Designing an antibody against a Bacillota polymerase beta nucleotidyltransferase domain

How does an antibody cover a surface that is both greasy and charged? The site on this target, a polymerase beta nucleotidyltransferase domain-containing protein from Bacillota, spans helices and strands where leucines and aromatic rings lie among arginines and carboxylates. A binder must bury the nonpolar parts without stranding the charges. All structures and outcomes here are computed, and none is measured.

Target: MIRASGDFEEIFGVHAAQMLEICRAIKALPDVEKIVLFGSFAKGNAKKQSDIDLAVFFDASDARLLRQYRQLARICVNATLDIQVQPFHTYELATPCGIIEEIEAYGLELCP

Starting antibody Fv: VH: QVQLVQSGAEVKKPGASVKVSCKASGYNFTNSVINWVRQAPGQGLEWIGWIFIRSLSIKYNEKFKGRVTMTRDTSISTAYMELSRLRSDDTAVYYCATGDFETPEGMEYWGQGTLVTVSS VL: DIQMTQSPSSLSASVGDRVTITCKASQNVDDELAWFQQKPGKAPKALIYSADTLYSGVPSRFSGSGSGTDFTLTISSLQPEDFATYYCQQSENLPFTFGQGTKLEIK

Here is the predicted structure of the unmutated complex.
């Protein structure tokens, strides 16, 4: 089950302030329903060079996913850590596949 | 130096299946989107669908739903499109195409095309 | 599905001419409109995205304009390498759809 995240400082350490800014910028995009952290940072086993894995769920037409991918990349491009960001439509949560299986297992919702 | 290299031409009988491969190089394949597009001889372009490589977010043109399957193997940077229950009007050149974060369309770079001929 | 209708279907022009090709969408596609060039036996080449933005490496004689339903591709001074078929494509709605093509031939 996707759970709410705890303190950003516990998850991201010295990067917490930047991740909060990025999360807020993502939430400001049209049609964002949910931001989910997965991967090593969500599992608590991130290393110094680990990527940050974000899934962003949108409630808009499916065609918008390419545009949404671009918008997310633009927000994340200058981050100190490498952010691997992926857009999804919200209904994809109902169909377990690939990243959705990881998110269901241990995903942490950011900025609910 | 983005490059997409597709598998070779195929001749199939009606009712068969074909699987076209698209091997990517020169960019981050895993963080990309592959579109599949076809072109019947002397005709225009027709979108078949897309696959977001990392997320496995897949969309098919409803015209092909039930007959098309898109997959990928990130270990060899290769995307696949399989079309089943082939008909003579599936004769076409099949293209893969991609774009990156900095170009929004997902069809900036194209493979060389794979001719699939369906004849009885 | 959104139908994309190009005009003209074909035209003949001379090197140095100004050429205009139009693309009409059956419903509003905002600025989600791309243009492609295709030569015989070759894959399409991307020219323009977001109605008016050139891809890197595309010559500046190409320009695009329009929004909503009416779009135009312009070649300001035709060169020998520009004789090809041109397609518009919308990406506002699935399925993505292409115009039927405009064949530009040497006069």
């Amino acid at each position: 089950m996707i759970r709410a995240s705890g303190d950003f400082e516990e998850i991201f350490g010295v990067h917490a302030a930047q991740m909060l800014e990025i999360c807020r910028a993502i939430k400001a995009l049209p049609d964002v329903e949910k931001i989910v952290l997965f991967g090593s940072f969500a599992k608590g086993n991130a290393k110094k060079q680990s990527d940050i894995d974000l899934a962003v769920f949108f409630d808009a037409s499916d065609a918008r996913l390419l545009r949404q991918y671009r918008q997310l990349a633009r927000i994340c491009v200058n981050a100190t850590l490498d952010i691997q960001v992926q857009p999804f439509h919200t209904y994809e949560l109902a169909t377990p596949c690939g990243i959705i299986e990881e998110i269901e297992a241990y995903g942490l919702e950011l900025c609910p | 130096q983005v490059q997409l290299v597709q598998s070779g031409a195929e001749v199939k009988k009606p009712g068969a299946s074909v699987k076209v491969s698209c091997k990517a190089s020169g960019y981050n394949f895993t963080n990309s989107v592959i579109n599949w597009v076809r072109q019947a001889p002397g005709q225009g372009l027709e979108w078949i669908g897309w696959i977001f490589i990392r997320s496995l977010s897949i969309k098919y043109n409803e015209k092909f739903k039930g007959r098309v399957t898109m997959t990928r193997d990130t270990s060899i940077s290769t995307a696949y499109m399989e079309l089943s229950r082939l008909r003579s009007d599936d004769t076409a050149v099949y293209y893969c195409a991609t774009g990156d974060f900095e170009t929004p369309e997902g069809m900036e770079y194209w493979g060389q095309g794979t001719l699939v001929t369906v004849s009885s | 599905d959104i139908q994309m209708t190009q005009s003209p279907s074909s035209l003949s022009a001379s090197v140095g001419d100004r050429v205009t090709i139009t693309c009409k969408a059956s419903q509003n596609v905002d600025d989600e409109l791309a243009w492609f060039q295709q030569k015989p036996g070759k894959a399409p080449k991307a020219l323009i995205y977001s109605a008016d933005t050139l891809y890197s490496g595309v010559p500046s004689r190409f320009s695009g304009s329009g929004s909503g339903t009416d779009f135009t591709l312009t070649i300001s001074s035709l060169q020998p390498e520009d004789f090809a078929t041109y397609y518009c494509q919308q990406s506002e709605n699935l399925p993505f759809t292409f115009g039927q093509g405009t064949k530009l031939e040497i006069k």

H: and L: mark the binder's heavy and light chains, each numbered sequentially, and unprefixed residues belong to the target. Each mutant is made from and compared with the incumbent, the best design so far.

Problem: H:F52 in CDR-H2 lies against L65, L66, Y69 and P87, and L:F96 in CDR-L3 against L66. What does H:F52S/L:F96G do?

Solution: The modelled interface deteriorates sharply, and the mutant cannot be placed reliably. Removing both rings probably uncovers the hydrophobic patch around L66, though their separate costs are unknown.

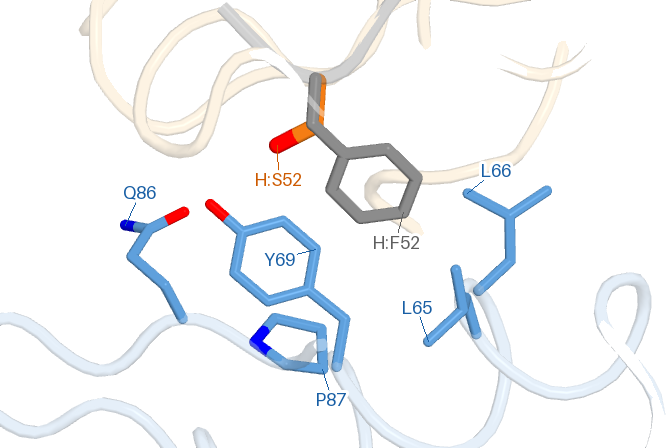
H:F52S, overlaid on the incumbent's pose, is shown by L65, L66, Y69 and P87, with the old side chain gray, the new one orange and the target blue. Dashes in these pictures mark polar contacts in a single prediction; the text counts only contacts that most of the models share.

Problem: What if H:F52D alone puts a carboxylate in place of the ring on that patch?

Solution: This is expected to reduce affinity greatly, and the pose is again uncertain. Aspartate likely offers too little nonpolar surface and is costly to bury beside leucines.

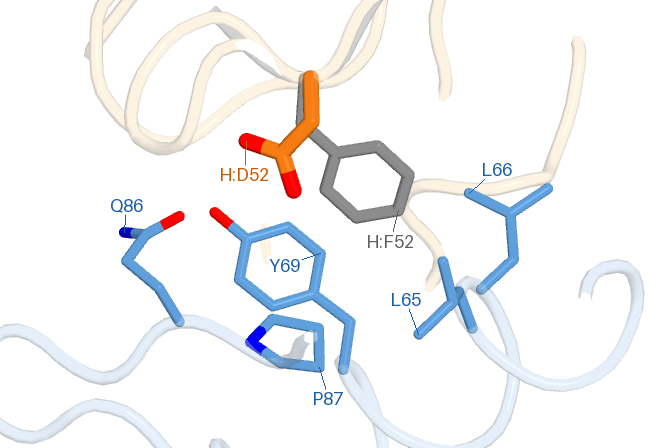
H:F52D is overlaid on the incumbent's pose near L65, L66, Y69 and P87.

Problem: H:S57 hydrogen-bonds to E92, while in CDR-H3, H:F101 rests on Y69 and H:P104 on R70. How does H:S57Y/H:F101M/H:P104G fare?

Solution: The modelled interface deteriorates, with no dependable pose. Tyrosine may crowd a small polar site, or glycine may loosen the loop, but the substitutions cannot be separated here.

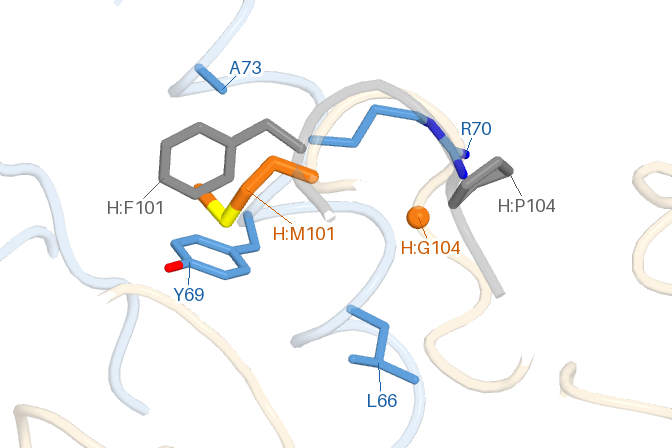
H:F101M and H:P104G are overlaid on the incumbent's pose near L66, Y69, R70 and A73.

Problem: In CDR-L3, L:E92 forms salt bridges with R64 and R67, and L:L94 contacts D62 and A63. With H:S57 bonded to E92, what comes of H:S57T/L:E92D/L:L94F?

Solution: Although each keeps its chemical class, together they are expected to reduce affinity greatly. No trustworthy pose emerges, so altered reach or bulk is only a guess at the cause.

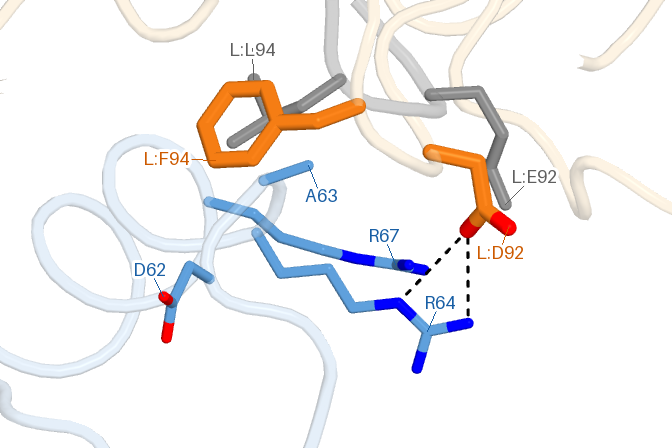
L:E92D and L:L94F appear beside D62, A63, R64 and R67.

Problem: H:S32 grazes Y69, H:S55 sits against F88, and H:F101 meets Y69. What follows from H:S32T/H:S55N/H:F101V?

Solution: Predicted affinity falls, and the binding geometry is unresolved. Enlarging the serines or shrinking the ring could each spoil the fit.

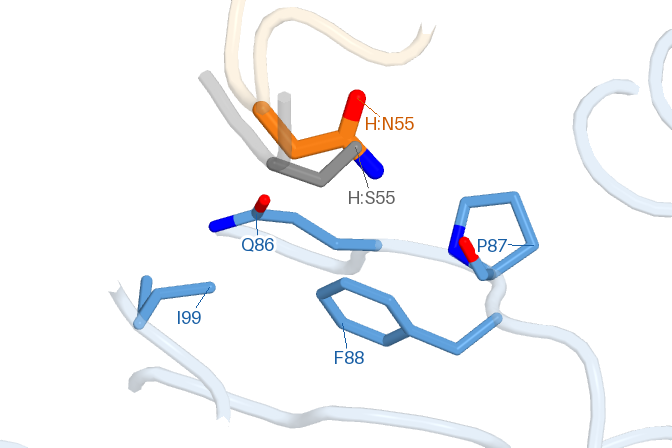
H:S55N is shown with Q86, P87, F88 and I99.

Problem: L:E92 pairs with R64 and R67. What happens when L:E92I removes its charge?

Solution: The modelled interface holds about steady, and the incumbent stays. Isoleucine only brushes S61 and A63. The lost salt bridges may be worth little because water competes for them, and L:E32 offers R67 another partner.

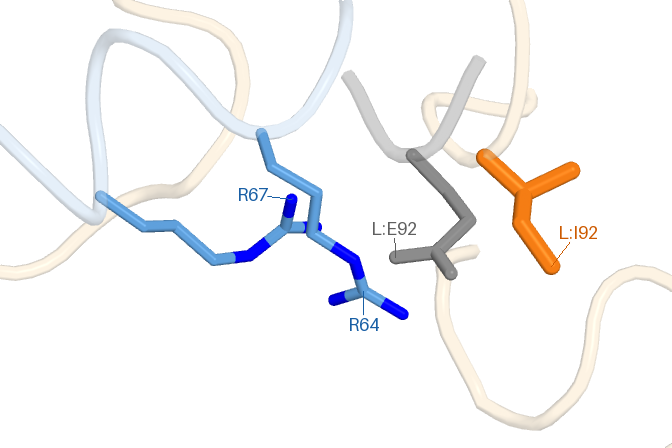
L:E92I is shown near R64 and R67.

Problem: H:S55 lies against the ring of F88. How does the more hydrophobic H:S55I compare?

Solution: It is expected to reduce affinity, and its placement is uncertain. The asparagine mutant also lost ground, which suggests little room here for a larger side chain.

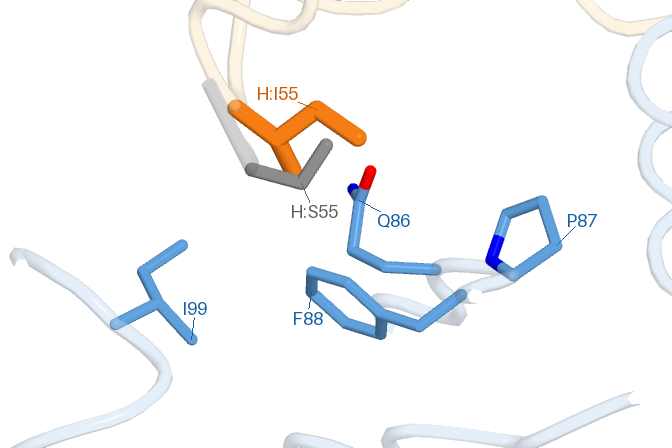
H:S55I is shown with Q86, P87, F88 and I99.

Problem: H:F101 leans on Y69. What does H:F101M do by itself?

Solution: Predicted affinity is essentially unchanged, and the substitution is not kept. Methionine contacts A73 instead, apparently trading one nonpolar contact for another. The earlier loss with H:S57Y/H:F101M/H:P104G therefore probably involves the other substitutions.

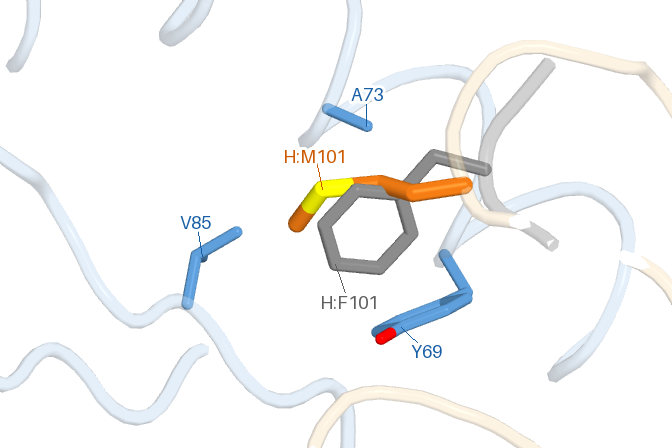
H:F101M appears among Y69, A73 and V85.

Problem: H:N31 in CDR-H1 hydrogen-bonds to Q84 and Q86, and through its backbone to Y69. What is the effect of H:N31R?

Solution: It is expected to enhance affinity greatly, and the mutant becomes the incumbent. Arginine keeps the backbone bond and exchanges the glutamine bonds for a salt bridge with D82 in a target loop. Its reach and charge likely explain the gain, which comes even though L:E92 loses its bridge to R64.

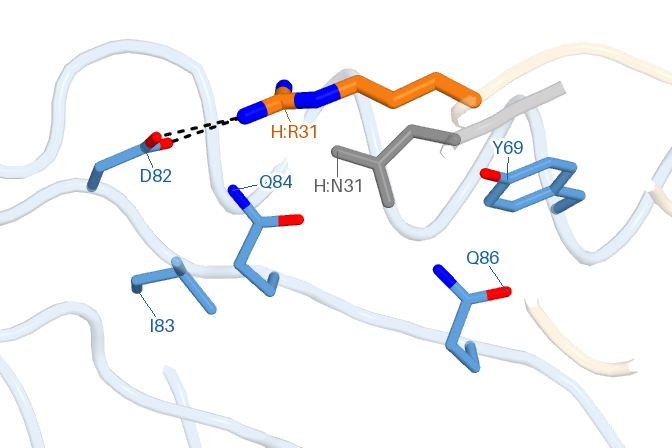
H:N31R is shown with Y69, D82, Q84 and Q86.

Problem: H:R31 now engages Y69 and D82, and H:F52 covers L65, L66, Y69 and P87. Where does H:R31P/H:F52G lead?

Solution: The modelled interface deteriorates severely and yields no reliable pose. Proline cannot pair with D82 and glycine cannot cover the leucines, so both may contribute.

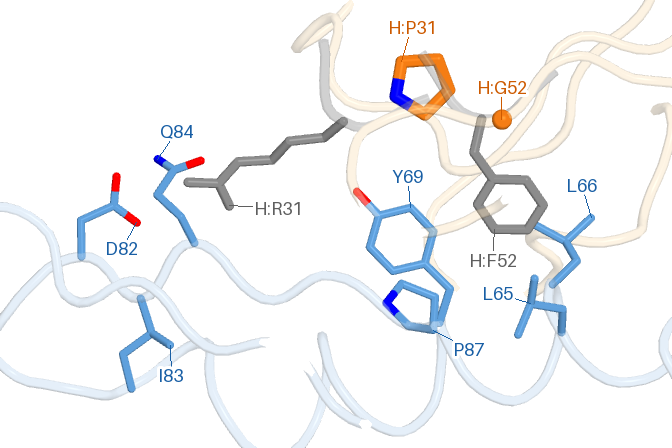
H:R31P and H:F52G are overlaid on the incumbent's pose near L65, L66, Y69 and D82.

Problem: H:R31 bonds to Y69 through its backbone and to D82 through its side chain. What does H:R31I change?

Solution: A large drop in affinity is predicted. The backbone bond survives while the salt bridge disappears, which points to the D82 pairing as arginine's main contribution.

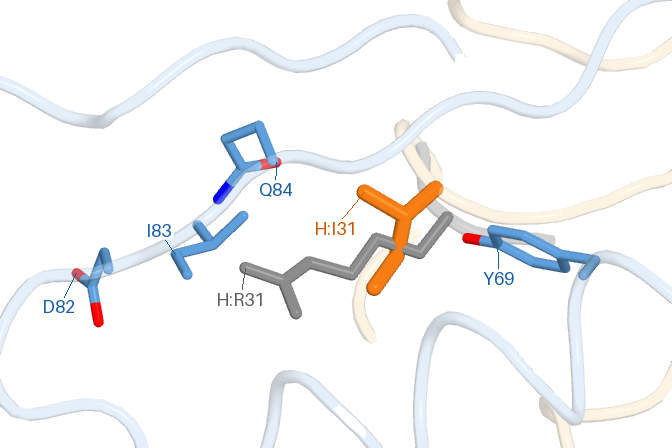
H:R31I is shown with Y69, D82, I83 and Q84.

Problem: H:S57 bonds to E92, and L:S91 just reaches A63. How does H:S57N/L:S91L perform?

Solution: The modelled interface improves, and both substitutions are carried forward. Asparagine keeps the E92 bond and adds contact with L65, while leucine still only skims A63. H:F52 slips off P87, and L:L94 off D62. The L65 contact may help, but neither substitution is tested alone.

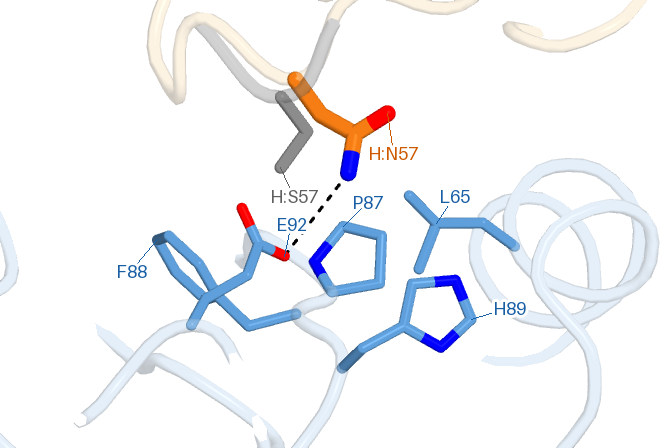
H:S57N is shown near L65, P87, F88 and E92.

Problem: In the incumbent, H:R54 of CDR-H2 lies against F38, Q86 and I99 and forms a salt bridge with D53. What does H:R54F bring?

Solution: Predicted affinity hardly moves, so the incumbent stands. Phenylalanine covers the same residues without the salt bridge. Elsewhere, H:R31 gains contact with Q84 and H:N57 loses its E92 bond. A ring's fit beside F38 and I99 may offset the polar losses.

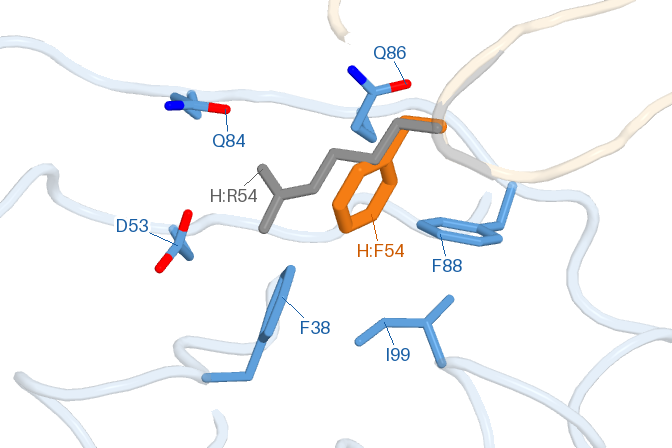
H:R54F is shown with F38, D53, Q86 and I99.

Problem: H:R31 pairs with D82, and H:N57 meets L65 and E92. What results from H:R31N/H:N57T?

Solution: The pair is expected to reduce affinity greatly. H:N31 bonds to Y69 and Q84 but not D82, and threonine makes only glancing contact with F88 and E92. H:F52 regains P87, while L:Y49 loses a hydrogen bond to R74. The missing D82 bridge fits the earlier results, though threonine may add to the cost.

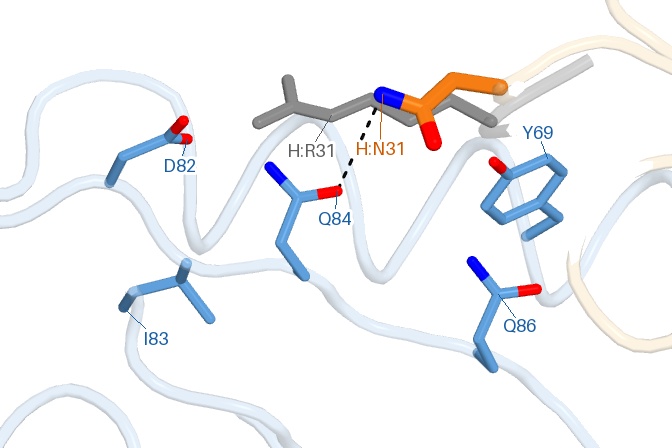
H:R31N is shown with Y69, D82, Q84 and Q86.

Problem: H:V33 in CDR-H1 nestles against L66 and Y69. How does the similarly sized H:V33D fare?

Solution: The modelled interface deteriorates steeply. Aspartate keeps Y69 but loses L66. H:R54 shifts from Q86 and I99 to Q84, and H:S55 leaves F88. A charge on this hydrophobic patch seems to unsettle the neighbouring loop as well.

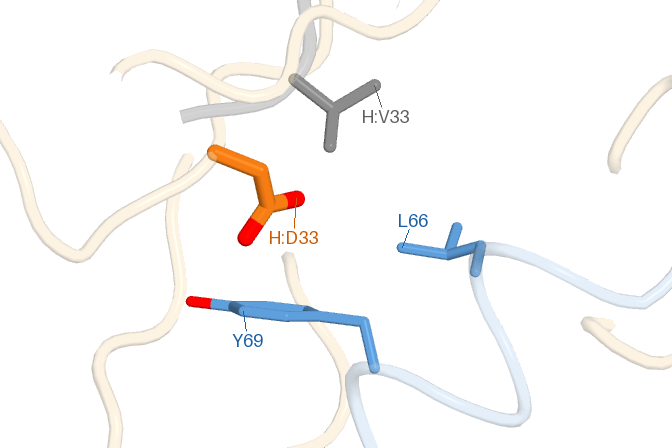
H:V33D is shown beside L66 and Y69.

Problem: H:N28 grazes Q84, H:R54 engages F38, Q86, I99 and D53, and H:G99 has no stable target contact. What does H:N28D/H:R54F/H:G99P do?

Solution: It is expected to enhance affinity, and all three are kept. Aspartate still grazes Q84, phenylalanine covers F38, Q86 and I99, and proline brushes R70. H:F101 gains Y69 and R70 while leaving V77, H:P104 gains R74, and H:N57 loses L65 and E92. Since H:R54F alone was neutral, the gain probably needs at least one of the others. Proline may reshape CDR-H3, but no mutant isolates it.

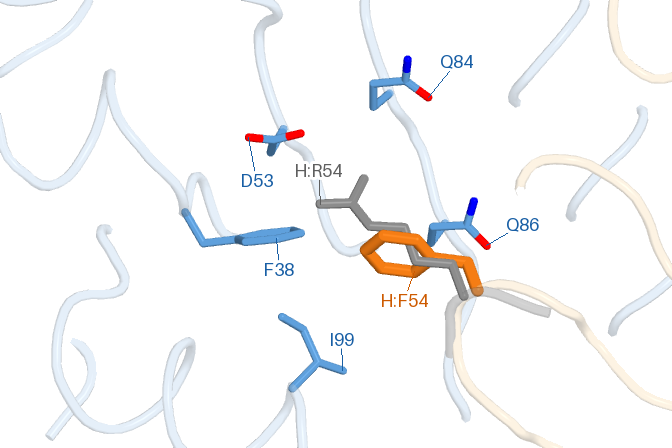
H:R54F is shown with F38, D53, Q84, Q86 and I99.

This mutant is the best overall. It carries H:N28D/H:N31R/H:R54F/H:S57N/H:G99P/L:S91L, and its confidently modelled interface is far better than the starting one.

Final design: VH: QVQLVQSGAEVKKPGASVKVSCKASGYDFTRSVINWVRQAPGQGLEWIGWIFIFSLNIKYNEKFKGRVTMTRDTSISTAYMELSRLRSDDTAVYYCATPDFETPEGMEYWGQGTLVTVSS VL: DIQMTQSPSSLSASVGDRVTITCKASQNVDDELAWFQQKPGKAPKALIYSADTLYSGVPSRFSGSGSGTDFTLTISSLQPEDFATYYCQQLENLPFTFGQGTKLEIK

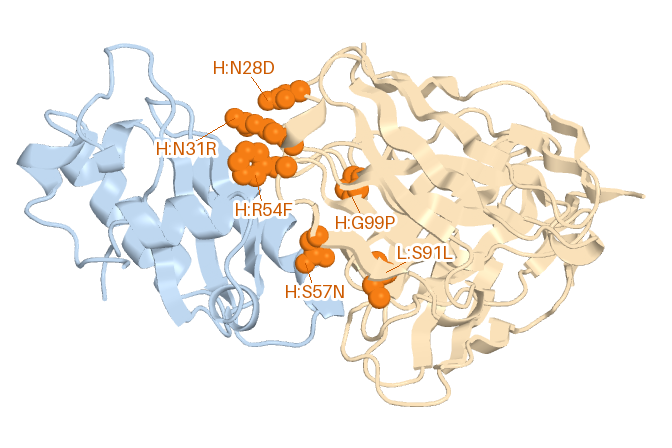
The final complex has the target pale blue, the binder pale orange and the side chains that differ from the start as orange spheres.

What does this target want? The predictions favor nonpolar cover for the helical patch of L65, L66 and Y69, with an aromatic ring at H:52 and a small hydrophobe at H:33. H:W50 and L:F96 complete that cover, though neither is varied alone. They also favor a long cation at H:31 that reaches D82, the clearest single gain, and a small residue at H:55 against F88.

Other positions appear more tolerant. H:54 accepts arginine or phenylalanine over F38 and I99, and H:101 accepts phenylalanine or methionine. L:D30, L:D31, L:E32 and L:E92 face R64 and R67 in the final model, although the charge at L:92 looks dispensable in the starting design. Asparagine at H:57, leucine at L:91, aspartate at H:28 and proline at H:99 are supported only in combination. The predictions argue against carboxylates on the leucine patch, stripping its rings away, adding bulk at H:55, and leaving D82 without a positive partner.